# Design review: a minibinder for an Immunity protein 63 domain

## The starting design and how it sits

The starting design is a helical minibinder of 71 residues, modelled against an Immunity protein 63 domain-containing protein from Bacteroidota.

Target sequence: MEKFLSTKEIARKILDIVHEKLGVVSIPIEFDCPKDTSKEGTYVFSENNIYHYMFIEKGKIRFDNKYTSLFDISYIILKDVISPIAKDYEFKNRNDKQDFRRIWFSKELDLWTLFGEDFYERAKQEMDEILLNHPYIDE

Starting binder: MLEELIEMAKKASPKRRKAYIDEIIFYALAMKKPSELMAELKKNPELAEDFKEEFRRNPEFGEAFIDYLLD

The binder's first helix lies over target Phe91. Its second helix runs past target Asp96, Arg94 and Lys87 and covers a patch around Phe100 and Trp104, while its C-terminal end meets target Lys60 and Arg62.

Structures and outcomes alike come from computational prediction, not measurement. Each mutant is built on the running best, initially the starting design, and compared with it.

## The first helix and the tyrosines

Mutant 1 has histidine in place of Leu5, which rests on target Phe91, and glutamine in place of Glu60, which grazes target His134. For this pair, the model expects binding to fall sharply. It cannot place the binder reliably, perhaps because polar histidine covers an aromatic ring less well than leucine.

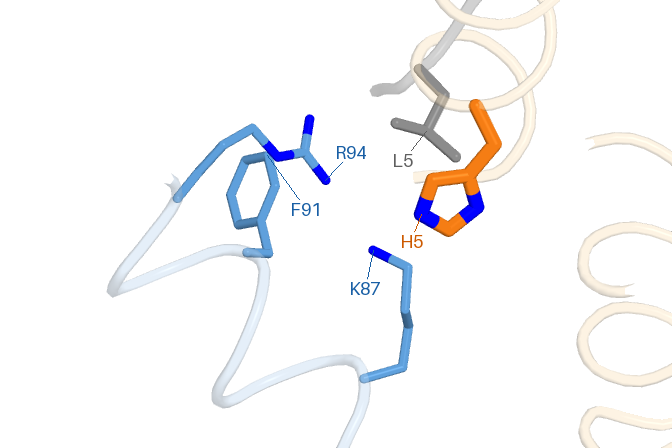
Histidine in place of Leu5 near target Lys87, Phe91 and Arg94, with the old side chain gray, the new one orange and target residues blue. Dashes in these pictures mark polar contacts in a single prediction; the text goes by what most predictions agree on, which may be fewer bonds.

Mutant 2 puts lysine in place of Tyr27 and aspartate in place of Tyr68, whose rings lie against target Lys87 and Arg62 respectively. Under these changes, predicted affinity goes far down. No dependable complex emerges; plausibly, both basic side chains lose an aromatic partner, and the new lysine repels Lys87.

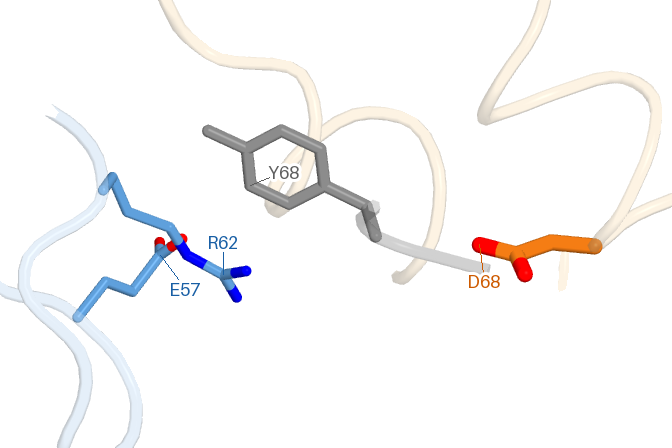
Aspartate in place of Tyr68, overlaid on the earlier pose, with target Glu57 and Arg62.

Mutant 3 has tryptophan in place of Tyr20, which skims target Arg94 and Asp96, and phenylalanine in place of Tyr68, beside target Arg62. Bearing these substitutions, the binder is predicted to bind much less strongly. Its placement is uncertain, so contacts cannot show whether the added bulk or the missing hydroxyl matters.

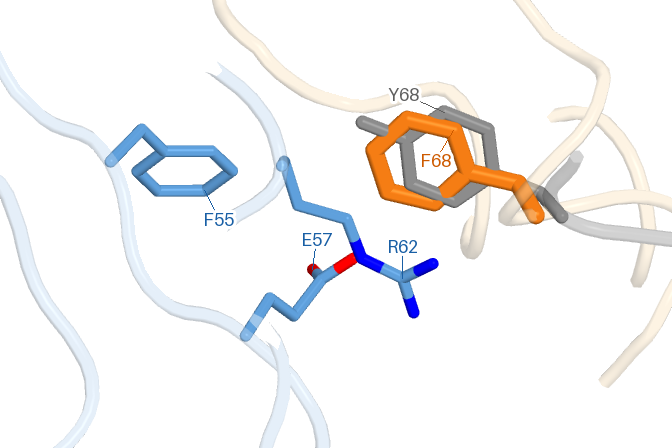
Phenylalanine in place of Tyr68, with target Phe55, Glu57 and Arg62.

## The salt bridges and the aromatic patch

Mutant 4 puts glutamate in place of Arg16, which forms a salt bridge with target Asp96, and isoleucine in place of Phe26, which nestles among target Phe100, Arg101, Trp104, Phe105 and Ile130. The model expects binding to fall steeply. It finds no convincing fit, possibly because one acid now faces another and isoleucine covers less of the patch.

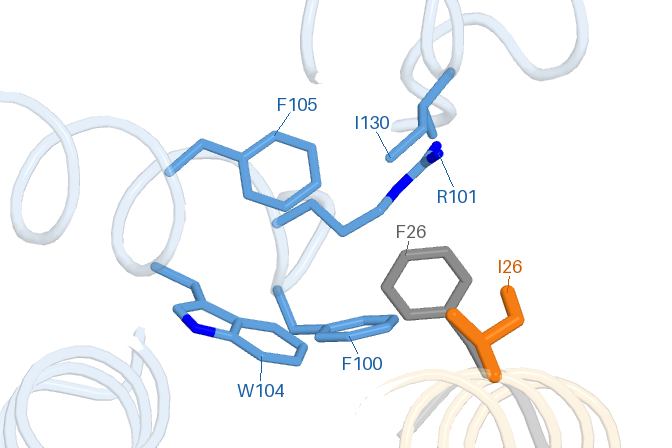
Isoleucine in place of Phe26, overlaid on the earlier pose, with target Phe100, Arg101, Trp104, Phe105 and Ile130.

Mutant 5 has glutamate in place of both Met8, which touches target Phe91, and Asp71, which touches target Lys58 and pairs with Lys60 and Arg62. Computed affinity goes down sharply, and the binding mode is unresolved. Position 71 keeps its charge, so the new charge beside Phe91 seems the likelier cause.

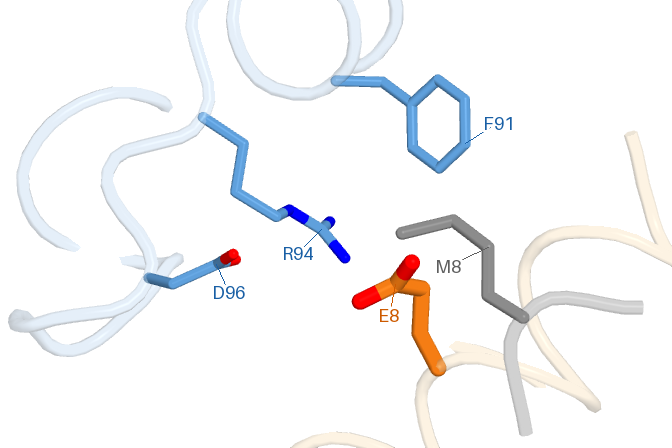
Glutamate in place of Met8, with target Phe91, Arg94 and Asp96.

Mutant 6 combines tyrosine in place of Arg16, phenylalanine in place of Tyr20 and leucine in place of Glu23. The first two sit by target Asp96, while Glu23 bridges target Lys87 and Arg94, touches Phe100 and lies near Glu90. The binder is expected to bind far less strongly. No reliable arrangement appears, probably because salt bridges are removed at both positions 16 and 23.

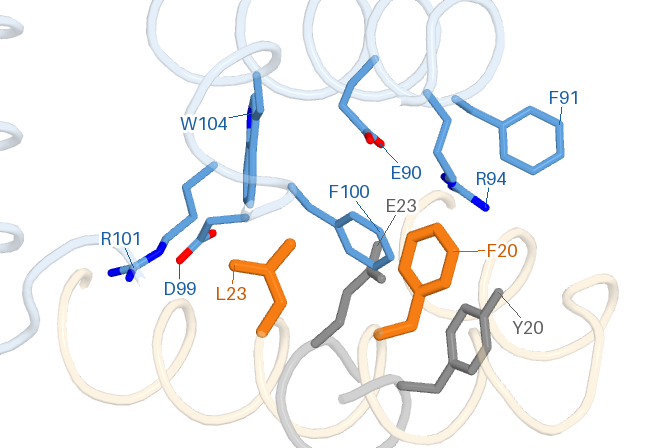
Leucine in place of Glu23 and phenylalanine in place of Tyr20, with target residues including Glu90, Arg94 and Phe100.

Mutant 7 puts glutamate in place of Lys15, which brushes target Glu139, and aspartate in place of the bridging Glu23. For these changes, the model expects a large fall in binding, and the pose is uncertain. Aspartate may be too short to reach both basic partners, or the new glutamate may repel Glu139.

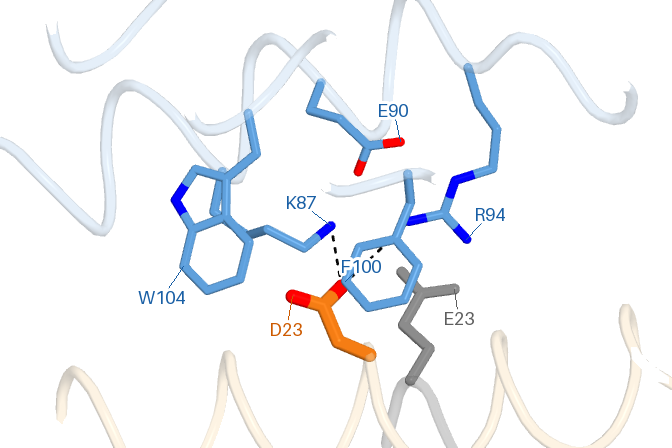
Aspartate in place of Glu23, with target residues including Lys87 and Arg94.

## Along the second helix

Mutant 8 has lysine in place of Glu4, against target Phe91, and phenylalanine in place of Met31, against target Ser83, Pro84 and Trp104. Under these changes, predicted affinity goes up, and this becomes the running best. Lys4 still touches Phe91, while Phe31 keeps methionine's partners and adds target Lys87. Binder Ala30 gains target Trp104, binder Ser35 hydrogen-bonds to target Arg62, and binder Phe26 trades target Trp104, Phe105 and Ile130 for His134. The broad ring at position 31 probably fills its site better, though Lys4 may contribute.

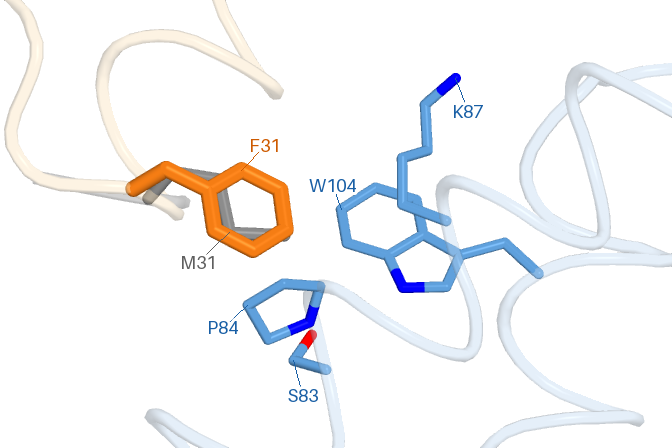
Phenylalanine in place of Met31, with target Ser83, Pro84, Lys87 and Trp104.

Mutant 9 puts leucine in place of Tyr20, at the fringe of target Arg94 and Asp96, and alanine in place of Ile66, which has no lasting target contact. Bearing both, the binder is predicted to bind more strongly, and they are carried forward. Leu20 only grazes Arg94, and Ala66 stays out of contact. Binder Arg16 lies closer against target Asp96 and Arg94, and Phe26 regains target Trp104 as Ala30 loses it. Binder Phe26 and Phe61 both leave target His134. Any benefit looks indirect, perhaps through smaller side chains letting the helices settle.

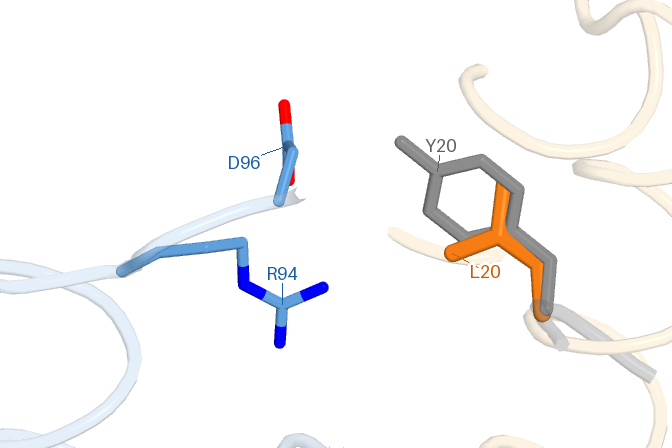
Leucine in place of Tyr20, with target Arg94 and Asp96.

Mutant 10 has glutamate in place of Phe31, which covers target Ser83, Pro84, Lys87 and Trp104, and alanine in place of Lys32. That loop lysine hydrogen-bonds to target Thr42 and Tyr53, lies along Phe55 and Phe63, and pairs with Asp80. The model expects binding to fall heavily. Glu31 keeps only Pro84 and Ala32 merely skims Phe55, suggesting that both lost hydrophobic cover and lost polar bonds are costly.

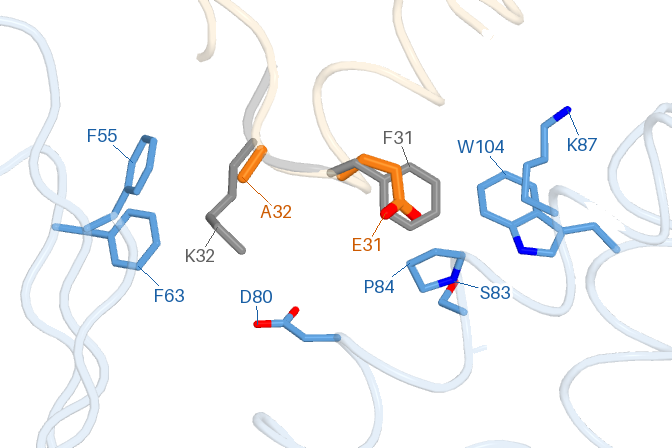
Glutamate in place of Phe31 and alanine in place of Lys32, with target residues including Phe55, Asp80, Pro84 and Trp104.

Mutant 11 puts glutamate in place of Arg16, the partner of target Asp96, and tyrosine in place of Phe26, in the patch around target Phe100. Modelled affinity goes far down, with no trustworthy pose. The charge reversal shared with mutant 4 may suffice, although a hydroxyl in this largely nonpolar site could also hurt.

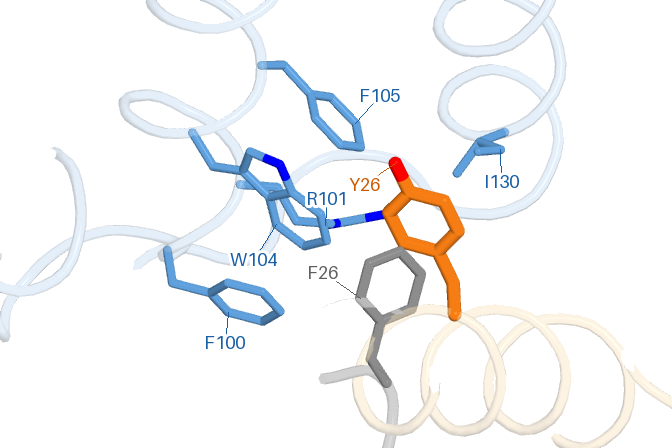
Tyrosine in place of Phe26, with target Phe100, Arg101, Trp104, Phe105 and Ile130.

## The Phe91 patch and the periphery

Mutant 12 has methionine in place of Leu5, on target Phe91, and alanine in place of Asp71, which pairs with target Lys60 and Arg62. The binder is predicted to bind much less strongly. Met5 only brushes target Lys87 and Phe91, Ala71 holds no contact, and binder Asp67 loses its bridge to Lys60. New hydrogen bonds from binder Tyr68 to target Glu57 and Arg62 apparently cannot offset the looser fit and missing charge pairs.

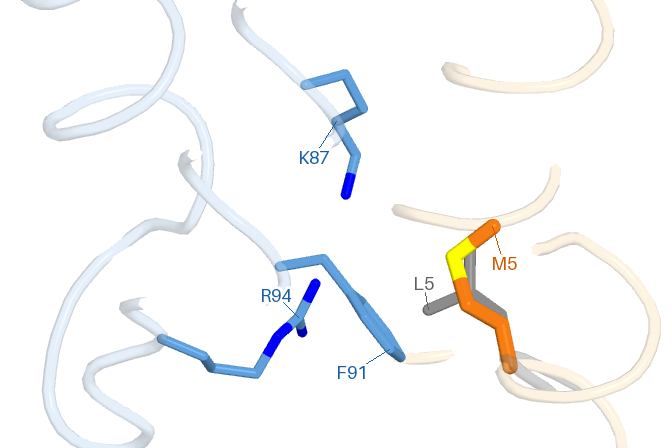
Methionine in place of Leu5, with target Lys87, Phe91 and Arg94.

Mutant 13 puts leucine in place of Met8, which here touches target Phe91 and Arg94, and tyrosine in place of Glu60, which hydrogen-bonds to target His134. For this pair, the model expects binding to fall. Leu8 retains only Phe91, Tyr60 loses His134, and binder Phe26 leaves target Phe105, although Tyr68 gains the same bonds as in mutant 12. Leucine's shorter reach or the lost bond to His134 could explain the decline.

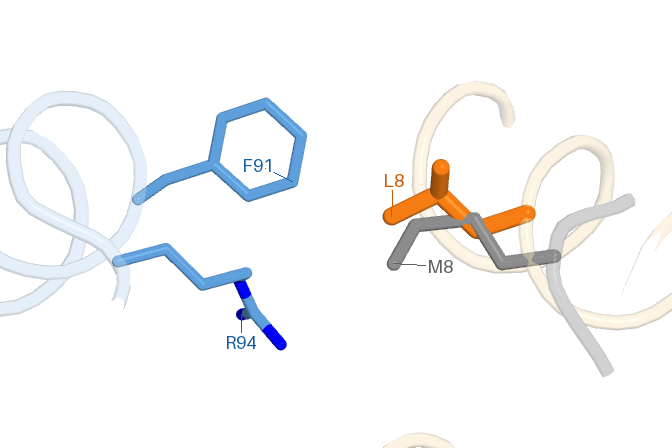
Leucine in place of Met8, with target Phe91 and Arg94.

Mutant 14 combines lysine in place of Ser13, arginine in place of Pro34 and asparagine in place of Leu70. Pro34 is in the third helix and the others are in loops, none consistently touching the target. Under these changes, predicted affinity goes up, and all three join the running best. The new residues also stay out of contact. Binder Phe26 and Phe61 regain target His134 and Ala30 regains target Trp104, while Phe26 leaves Trp104 and Phe105 and binder Ser35 loses its bond to target Glu57. These exchanges do not clearly explain the gain.

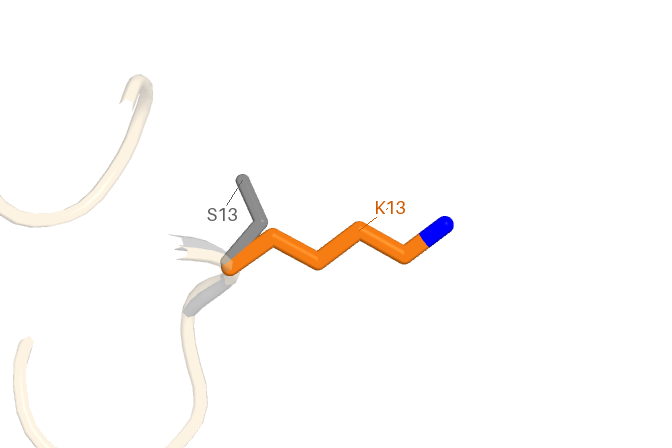
Lysine in place of Ser13, with no target residue close enough to draw.

## Around target Arg94 and Phe100

Mutant 15 has histidine in place of Leu20, which grazes target Arg94; methionine in place of Phe26, against target Phe100, Arg101 and His134; and phenylalanine in place of Tyr68, against target Arg62. Bearing these, the binder is expected to bind less strongly. His20 makes no persistent contact, Met26 misses His134, and Phe68 keeps Arg62. Binder Ser35 gains hydrogen bonds to target Glu57 and Arg62, but Arg16 loses target Asp96. That broken bridge and the reduced cover at position 26 are plausible causes.

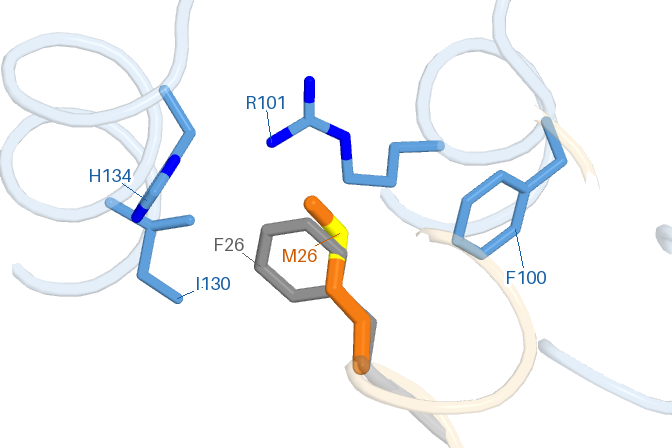
Methionine in place of Phe26, with target Phe100, Arg101, Ile130 and His134.

Mutant 16 puts methionine in place of Leu5 and lysine in place of Met8, both on target Phe91. The model expects binding to fall sharply. Met5 loses steady contact, and Lys8 pairs with target Asp96, close to the like-charged Arg94. Binder Met1 leaves target Lys87 and Lys4 leaves Phe91, suggesting that the first helix loses its hydrophobic hold.

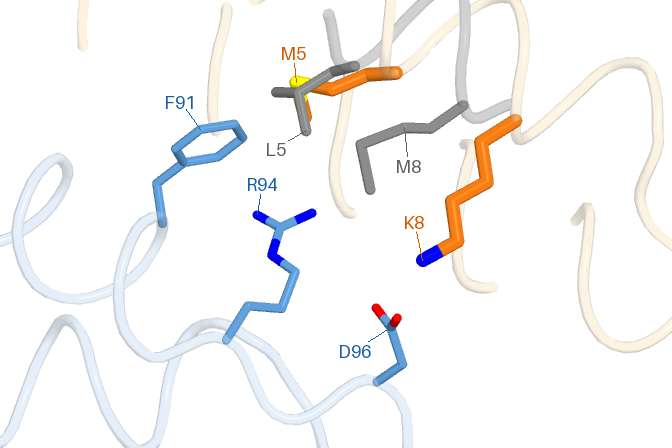
Lysine in place of Met8 and methionine in place of Leu5, with target Phe91, Arg94 and Asp96.

Mutant 17 has isoleucine in place of Met8, on target Phe91; tryptophan in place of Glu23, between target Lys87 and Arg94; and lysine in place of Phe26, against target Phe100, Arg101 and His134. Computed affinity goes down steeply, and no credible complex forms. Lost salt bridges and a positive charge beside Arg101 are likely contributors.

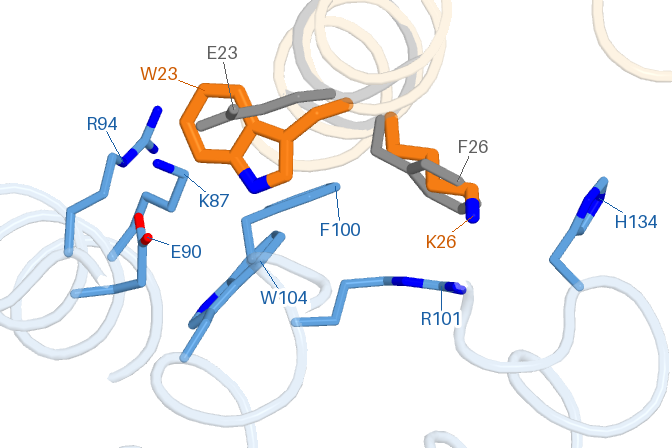
Tryptophan in place of Glu23 and lysine in place of Phe26, overlaid on the earlier pose, with target residues including Lys87, Arg94 and Arg101.

Mutant 18 puts leucine in place of Arg16, paired with target Asp96; threonine in place of Ser35, which skims target Glu57 and Lys58; and tyrosine in place of Phe61, against target His134. The binder is predicted to bind far less strongly. Its position is unresolved, but losing the Asp96 bridge would fit the other mutants at position 16.

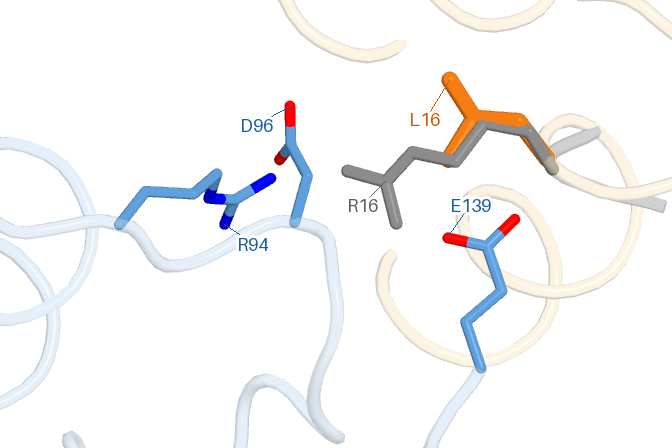
Leucine in place of Arg16, overlaid on the earlier pose, with target Arg94, Asp96 and Glu139.

Mutant 19 has tryptophan in place of Glu23, which bridges target Lys87 and Arg94, and leucine in place of Tyr27, which leans on the same lysine. For this pair, the model expects binding to fall greatly and offers no reliable pose. Target Lys87 probably loses both its countercharge and an aromatic neighbour.

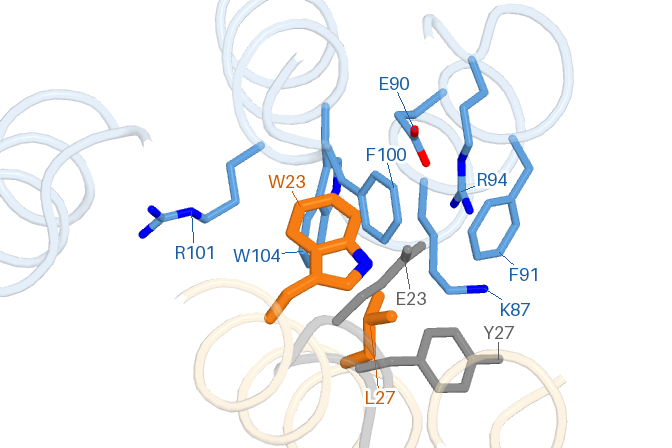
Tryptophan in place of Glu23 and leucine in place of Tyr27, with target residues including Lys87, Arg94 and Phe100.

## The whole interface

The overall best is mutant 14, predicted to bind far better than the start, with a confidently modelled interface. It carries Lys4 and Phe31 from mutant 8, Leu20 and Ala66 from mutant 9, and its own Lys13, Arg34 and Asn70.

Final binder: MLEKLIEMAKKAKPKRRKALIDEIIFYALAFKKRSELMAELKKNPELAEDFKEEFRRNPEFGEAFADYLND

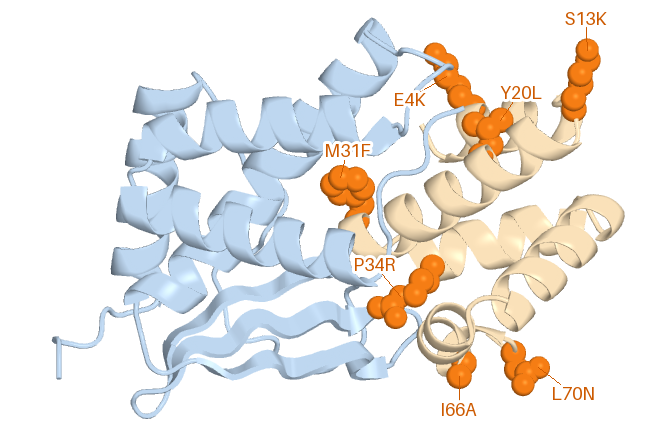
The final complex, with the target pale blue, the binder pale orange and side chains that differ from the start as orange spheres.

Every mutant combines changes, so preferences at single positions remain inferences. For hydrophobic cover, the predictions favor binder Leu5 and Met8 over target Phe91, Phe26 against target Phe100 and Arg101, Tyr27 along target Lys87, and Phe31 by target Pro84 and Trp104.

Around these, they favor complementary charges: binder Arg16 for target Asp96, Glu23 for target Lys87 and Arg94, Lys32 for target Asp80, and Asp71 for target Lys60 and Arg62. Binder Tyr68 also lies on that arginine, while Glu60 and Phe61 meet target His134.

They disfavor removing or reversing those charges, and putting charge at binder positions 8, 26, 27 or 31. Even conservative changes, such as aspartate at 23 or methionine at 5, appear only in mutants with much weaker predicted binding. There seems to be more freedom at binder positions 13, 20, 34, 66 and 70, which touch the target little or not at all, though at 20 leucine is better supported than tryptophan, phenylalanine or histidine.